# Side-chain replacements in a minibinder against methylated-DNA–protein-cysteine methyltransferase

The target is methylated-DNA–protein-cysteine methyltransferase from Pseudomonadota, and the binder is a 91-residue minibinder.

Target sequence: MNQGYWDRFETALGTVSVAVDDRGRVTRVSFGVTTAAGGRAAQRCRPVCDQLREYFAGTRTSFDLVLDPSGTPFQQRVWRALADIPYGTVCGYGDLARRIGNSGAARAVGQANGANPLPIIIPCHRVIAANGSIGGYSSGLRIKRQLLALERIELAA

Starting design, the first baseline: MRRPDFGRMSRRETRRVERELSRRARRMIERAARRGGRFDYDREFFLFTNYVLWKAPELKNLSPSFENFEEAVRIIYDDVFDRRFGPRARR

The two are predicted to dock like this:
Amino acid sequence: MNQGYWDRFETALGTVSVAVDDRGRVTRVSFGVTTAAGGRAAQRCRPVCDQLREYFAGTRTSFDLVLDPSGTPFQQRVWRALADIPYGTVCGYGDLARRIGNSGAARAVGQANGANPLPIIIPCHRVIAANGSIGGYSSGLRIKRQLLALERIELAA
Amino acid sequence: MRRPDFGRMSRRETRRVERELSRRARRMIERAARRGGRFDYDREFFLFTNYVLWKAPELKNLSPSFENFEEAVRIIYDDVFDRRFGPRARR
């Protein structure tokens, strides 16, 4: 049932890999080559790969995909809140914690943000430090800077 | 002036590729310039690099590394950029 099917494509940020389940729900996006047990299946992954290419081409600002990221109930709440951060905008970790009804949980929100299995689609790169600086990113700051630049977001030097 | 080097390609093939990609870079640079405001070199170079990867994936495959490929793309892009804006405008 959940064997997972994968594909990959090249970008100026390197290889992007995706995985979908047997119903086509998106279960993983990663930087680098990552496979899934059901095998490489371009047709099954085509909707997610096409939309990601459009995003990297600067022509797509939101995604129309069915997602199934695995995680705890707390992680799921954080990821749903991340999905509401509009293209071209940023949000602080504390603000995100307040949005999920737990203003004291900024550190835990940061951990859930870093555990996001669907980067780009669930926009964890749009979360920044309280002082307006870029903050951290699990795939490295070079990638985060490029994603913010693609969205025309300028941060303090 | 440096010439692009995509690895194992003939000089003739390299010149043909360079001309085609230069025409595309020119169109993309002009479109971005018409938008107004400050030209965002890093963003526009990123978009051009993606175009090359998808239109001509063999160029990346011929290159010994992504860094070699990206440098070759940058040589082409910078030549077009510099002709349009002057060599001191890159920032």

All structures and effects described here are computed, not measured: each effect is read from how a structure prediction model scores the modelled interface.

## 1. E13R

The first variant carries one replacement, E13R, in helix 1 of the binder, and it brings essentially no predicted change. E13 has no steady contact with the target, and neither does the arginine that replaces it. Reversing the charge here probably matters little because the side chain has no partner across the interface. The baseline stays as it is.

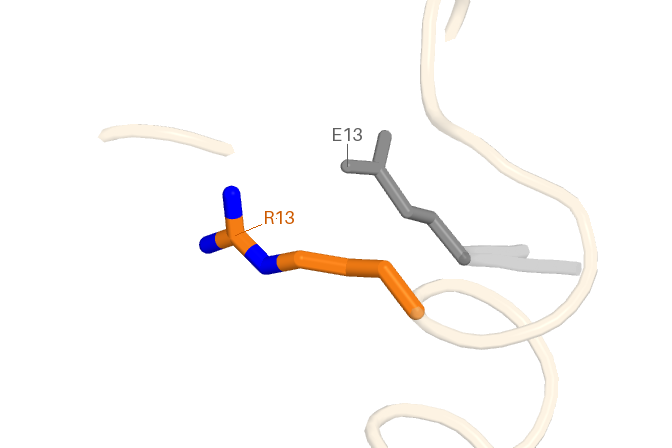
Close-up of E13R, with the old side chain in gray and the new one in orange; no target residue is close enough to be drawn. Each close-up shows one of several predicted models, with close polar atoms joined by dashes; the text follows the consensus of the predictions, so the two can differ.

## 2. K60D/S63D

This variant joins K60D, in helix 3, to S63D, in the loop that follows. The result is a large predicted loss. In the baseline, K60 forms a salt bridge with the target's E10, while S63 has no steady contact with the target. With both aspartates in place, the model no longer settles on a reliable placement of the binder. An acidic residue at position 60 would face the acidic E10, so repulsion may contribute, but the two replacements are not separated. The baseline is kept.

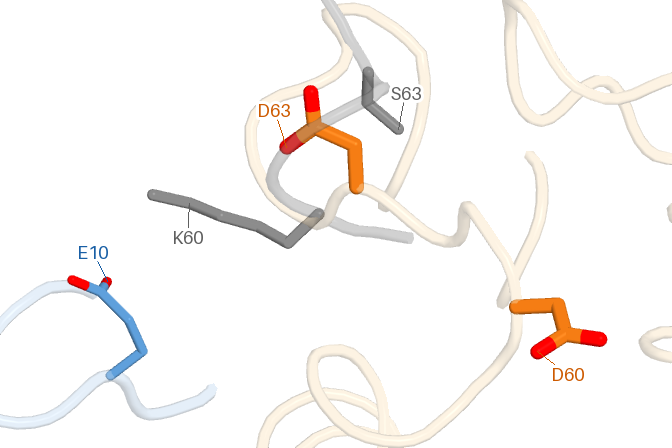
Close-up of K60D/S63D, with the variant laid onto the earlier design's pose and the target's E10 drawn.

## 3. R35E/R38K

Here R35E, in helix 1, is combined with R38K, in the loop after it. Together they give essentially no predicted change. R35 of the baseline lies against the target's R152 despite their matching positive charges, and R38 forms a salt bridge with the target's E154. In the variant, E35 pairs with R152 in a new salt bridge, whereas K38 keeps no steady contact. One ionic pair is gained and another lost, which may be why the net effect is so small. The baseline is unchanged.

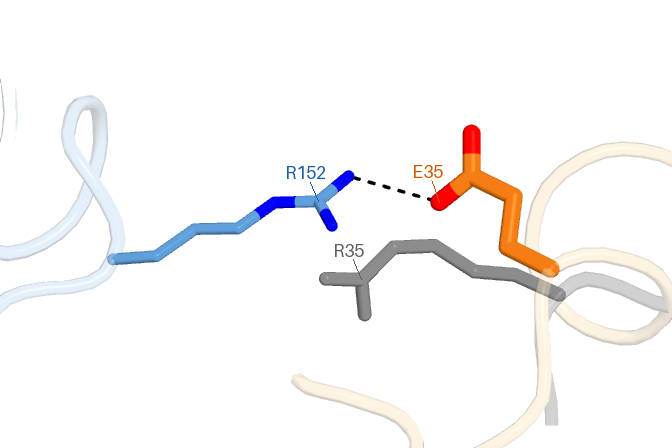
Close-up of R35E, with the target's R152 drawn.

## 4. F46E/K60E

F46E, in helix 2, and K60E, in helix 3, are made together, and the outcome is a large predicted loss. F46 sits among the target's A12, L13, F56, Q146 and L150, a mostly nonpolar group, while K60 holds its salt bridge with E10. Once both residues are glutamate, the model finds no dependable binding arrangement. A charged side chain is a poor match for nonpolar surroundings, and a second acid near E10 may add repulsion, though the pair cannot show how much each replacement costs. The baseline remains in place.

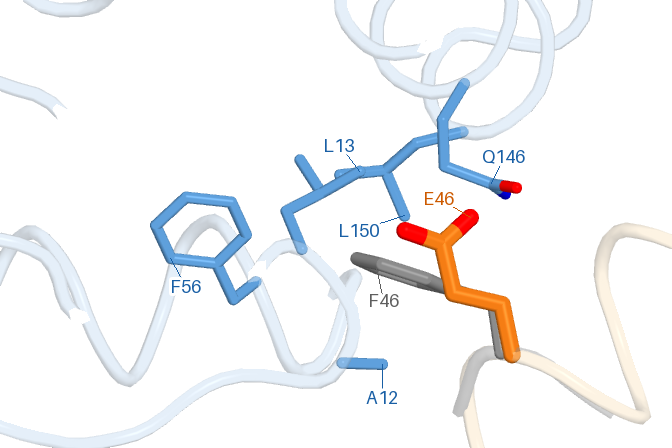
Close-up of F46E, with the variant laid onto the earlier design's pose and the target's A12, L13, F56, Q146 and L150 drawn.

## 5. L47I

A single replacement in helix 2, L47I, produces a large predicted gain. L47 touches only the target's A57; I47 reaches A57, G58 and L150. Nearby contacts shift as well. The binder's N50 now also rests against F56, and W54 picks up E54 but gives up its contact with F56 and its hydrogen bond to the backbone of E10. Leucine and isoleucine are equally nonpolar and alike in size, so the difference probably lies in side-chain shape, with isoleucine's branching filling this spot better. The variant carrying I47 becomes the new baseline.

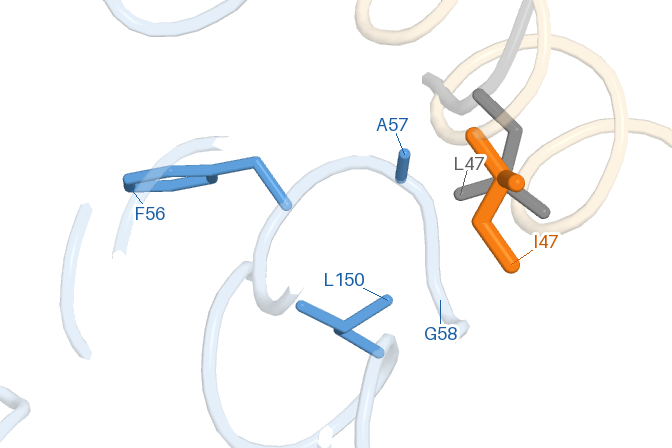
Close-up of L47I, with the target's F56, A57, G58 and L150 drawn.

## 6. Y51L/W54H

Two aromatic residues of helix 2 are replaced at once, Y51L and W54H, with a large predicted loss. Y51 has no steady contact with the target in the baseline, and L51 gains one with A57. W54, by contrast, lies against R53, E54 and A57, and H54 keeps only R53. Histidine is smaller and more polar than tryptophan, so the lost contact area at position 54 is a plausible cause, but the effect of Y51L is not isolated. The baseline with I47 stands.

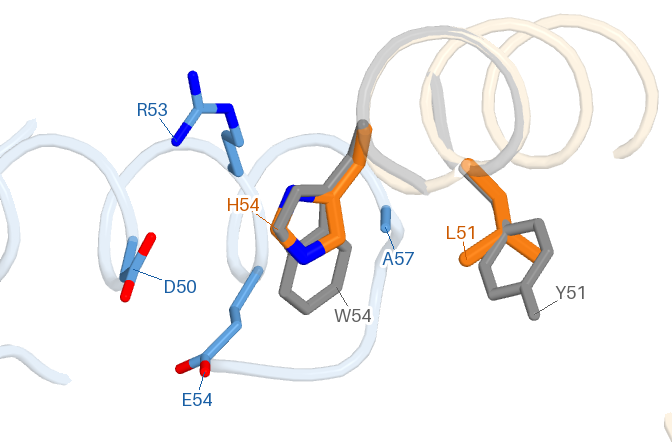
Close-up of Y51L/W54H, with the target's D50, R53, E54 and A57 drawn.

## 7. L53G

L53G, also in helix 2, causes a large predicted loss. L53 rests against the target's E10 and T11. Glycine has no side chain to fill that space, and the model can no longer place the binder with any certainty. Glycine also tends to loosen a helix, so the damage may come from the missing contact, the added flexibility or both. The baseline does not change.

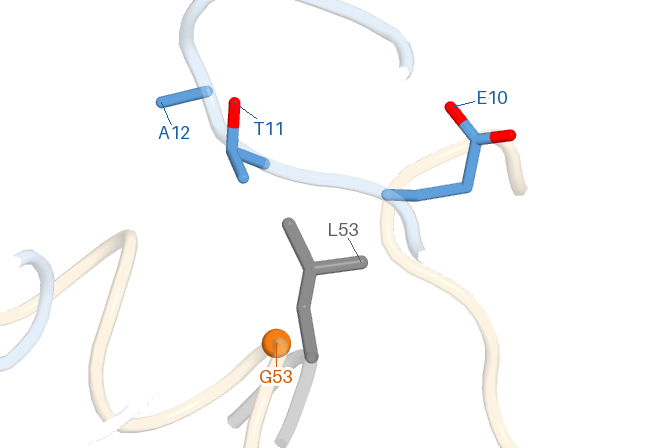
Close-up of L53G, with the target's E10, T11 and A12 drawn.

## 8. N50I

Replacing N50 of helix 2 with isoleucine, N50I, leads to a large predicted loss. The side chain of N50 hydrogen-bonds to the target's backbone at A12 and F56, and it also lies against F56. Isoleucine is nonpolar and cannot form such hydrogen bonds, which probably explains much of the effect; the modelled complex loses its well-defined arrangement. N50 is retained in the baseline.

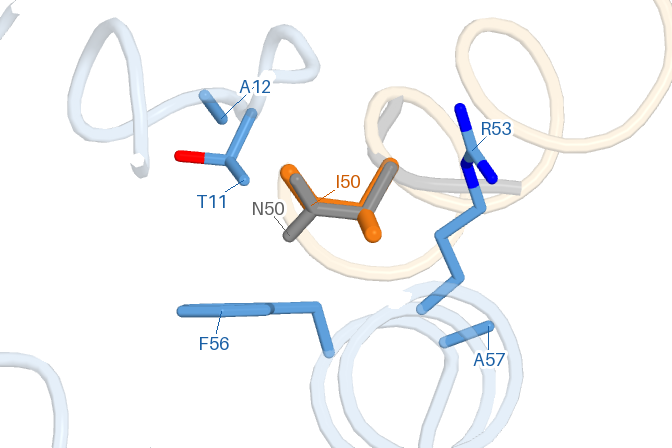
Close-up of N50I, with the variant laid onto the earlier design's pose and the target's T11, A12, R53, F56 and A57 drawn.

## 9. L53K

Position 53 is tried again, this time as L53K, and again there is a large predicted loss. The baseline leucine sits against E10 and T11 of the target. Lysine could in principle attract the acidic E10, yet the model finds no trustworthy placement for this variant. The likely reason is that a long, charged side chain does not replace the compact nonpolar one. L53 stays in the baseline.

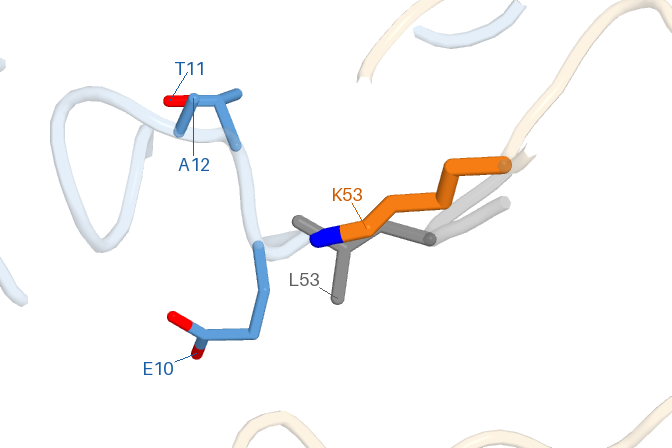
Close-up of L53K, with the target's E10, T11 and A12 drawn.

## 10. I47M

I47M returns to the position in helix 2 changed earlier, and it gives a plain predicted loss, smaller than those at positions 50 and 53. Both I47 and M47 touch A57, G58 and L150 of the target, so the list of contacts does not explain the difference. Methionine is longer and more flexible, and it may fill the same space less snugly. The baseline keeps I47.

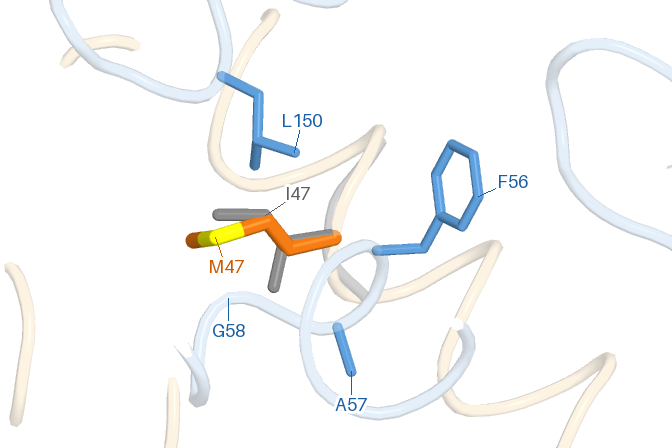
Close-up of I47M, with the target's F56, A57, G58 and L150 drawn.

## 11. L53W

A third replacement at position 53 of helix 2, L53W, results in a large predicted loss. Where leucine meets E10 and T11, tryptophan leaves the model without a settled pose. Tryptophan is nonpolar enough for the site but much larger, so crowding is the probable difficulty. The baseline is carried on unaltered.

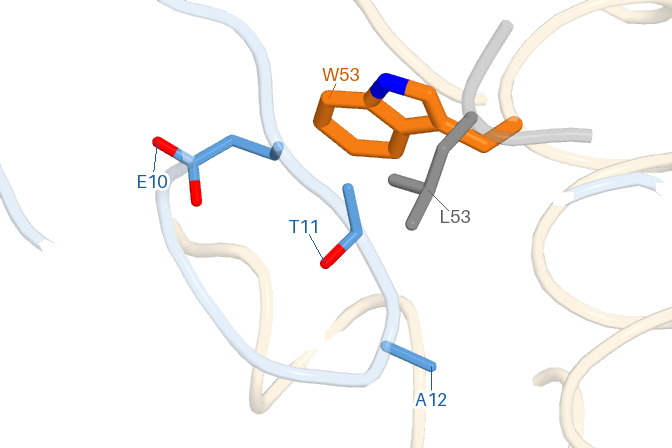
Close-up of L53W, with the target's E10, T11 and A12 drawn.

## 12. K60Q

K60Q, in helix 3, makes essentially no predicted difference. In the current baseline K60 has only a marginal contact with the target's E10, and Q60 lies more firmly against the same residue. Glutamine is polar but uncharged, which suggests that a positive charge at position 60 is not essential to this design. The baseline still carries K60.

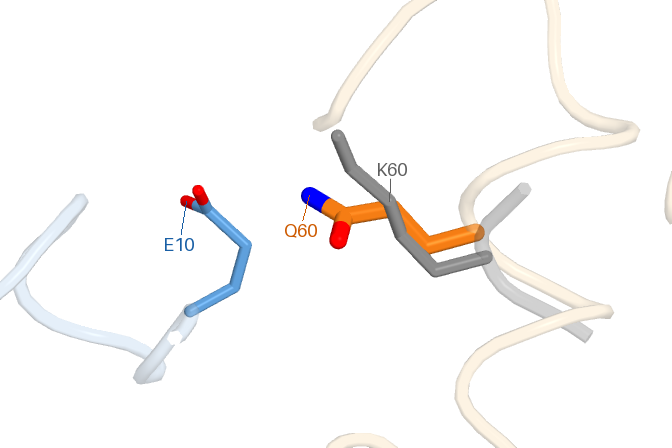
Close-up of K60Q, with the target's E10 drawn.

## 13. F46Y

F46Y, in helix 2, amounts to little more than the addition of one hydroxyl group, yet it brings a large predicted loss. F46 touches the target's A12, L13, F56 and L150; Y46 keeps A12 and L13 but loses F56 and L150. The added polar group probably sits poorly in these largely nonpolar surroundings. Phenylalanine remains in the baseline.

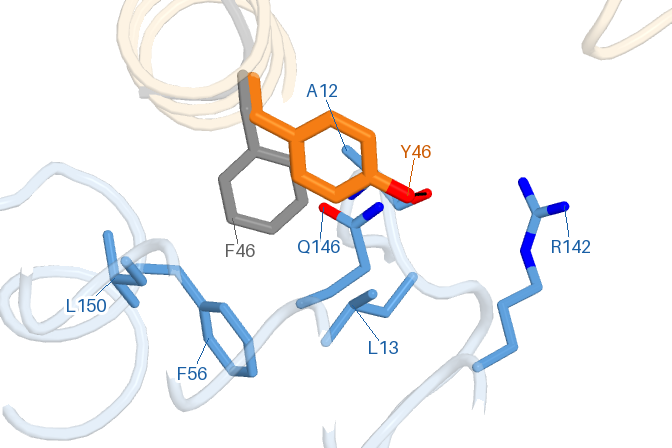
Close-up of F46Y, with the target's A12, L13, F56, R142, Q146 and L150 drawn.

## 14. F46L

The same position becomes leucine in F46L, and this too is a large predicted loss. Of the baseline contacts with A12, L13, F56 and L150, L46 retains only L13. The binder's W54 also loses its contact with the target's E54. Leucine is nonpolar but smaller than phenylalanine and lacks the aromatic ring, so it probably leaves part of the site unfilled. The baseline holds.

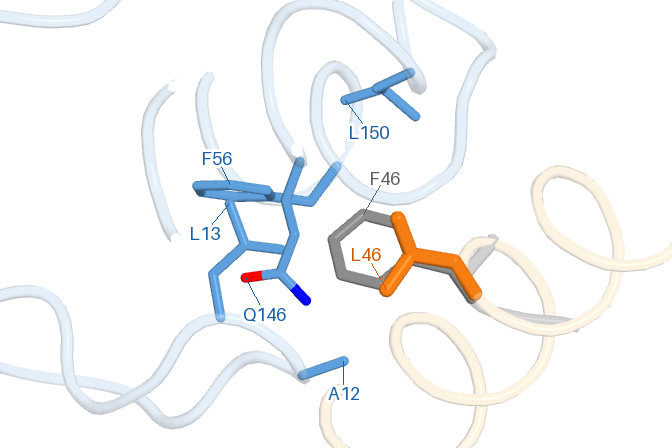
Close-up of F46L, with the target's A12, L13, F56, Q146 and L150 drawn.

## 15. L21Y/P64E

L21Y, in helix 1, and P64E, in the loop between helices 3 and 4, together give a clear predicted gain. None of the side chains involved, old or new, has a steady contact with the target. The contacts therefore offer no explanation, and the gain cannot be assigned to either replacement. The variant becomes the new baseline, with Y21 and E64 joining I47.

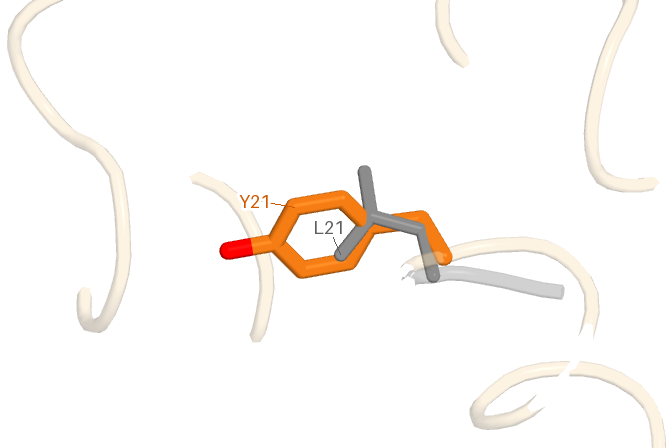
Close-up of L21Y; no target residue is close enough to be drawn.

## 16. R43E/I47W

Both replacements, R43E and I47W, fall in helix 2, and the pair produces a large predicted loss. The side chain of R43 hydrogen-bonds to the backbone of the target's L150 and lies against L150 and R152, while I47 touches A57, G58 and L150. With E43 and W47, no reliable arrangement emerges. Glutamate might have been expected to attract R152, but any such benefit does not rescue the variant. Tryptophan's bulk may be one problem, though the two effects are not separated. The baseline is retained.

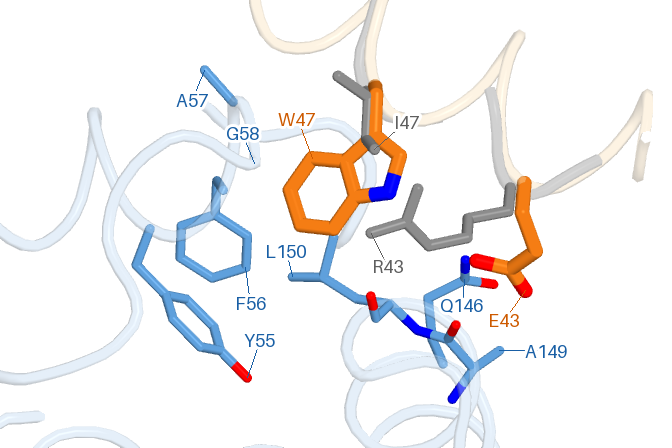
Close-up of R43E/I47W, with the variant laid onto the earlier design's pose and the target's Y55, F56, A57, G58, Q146, A149 and L150 drawn.

## The final design

The best design overall carries L47I, L21Y and P64E, and shows a large predicted gain over the starting design.

Final design: MRRPDFGRMSRRETRRVEREYSRRARRMIERAARRGGRFDYDREFFIFTNYVLWKAPELKNLSESFENFEEAVRIIYDDVFDRRFGPRARR

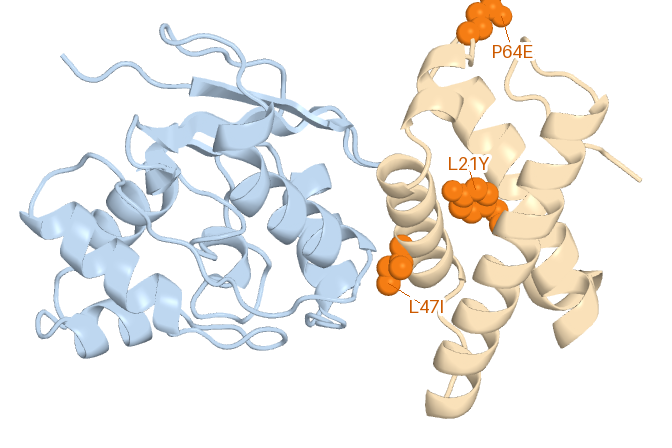
The whole final complex, with the target in pale blue, the binder in pale orange and the side chains that differ from the start as orange spheres.

## What this target wants from a binder

The predictions favor a binder whose helix 2 carries most of the interface. Position 46 calls for phenylalanine: tyrosine and leucine each cost a great deal, and glutamate fails alongside K60E. Position 47 favors isoleucine over leucine and methionine, while tryptophan is tested only together with R43E. Position 50 needs a side chain that can hydrogen-bond to the target's backbone at A12 and F56, as asparagine does. Position 53 suits a mid-sized nonpolar residue, since glycine, lysine and tryptophan all fail where leucine works.

W54 and R43 also make several contacts in the final model and look worth keeping, but each is changed only in company, so their individual value is unproven. Near the target's E10, position 60 accepts lysine or glutamine; acids there appear only in losing pairs and are best treated with caution. Charge changes at positions 13, 35 and 38 bring no clear benefit. Finally, L21Y/P64E is a reminder that residues without target contacts can still alter the prediction, for reasons the contacts do not reveal.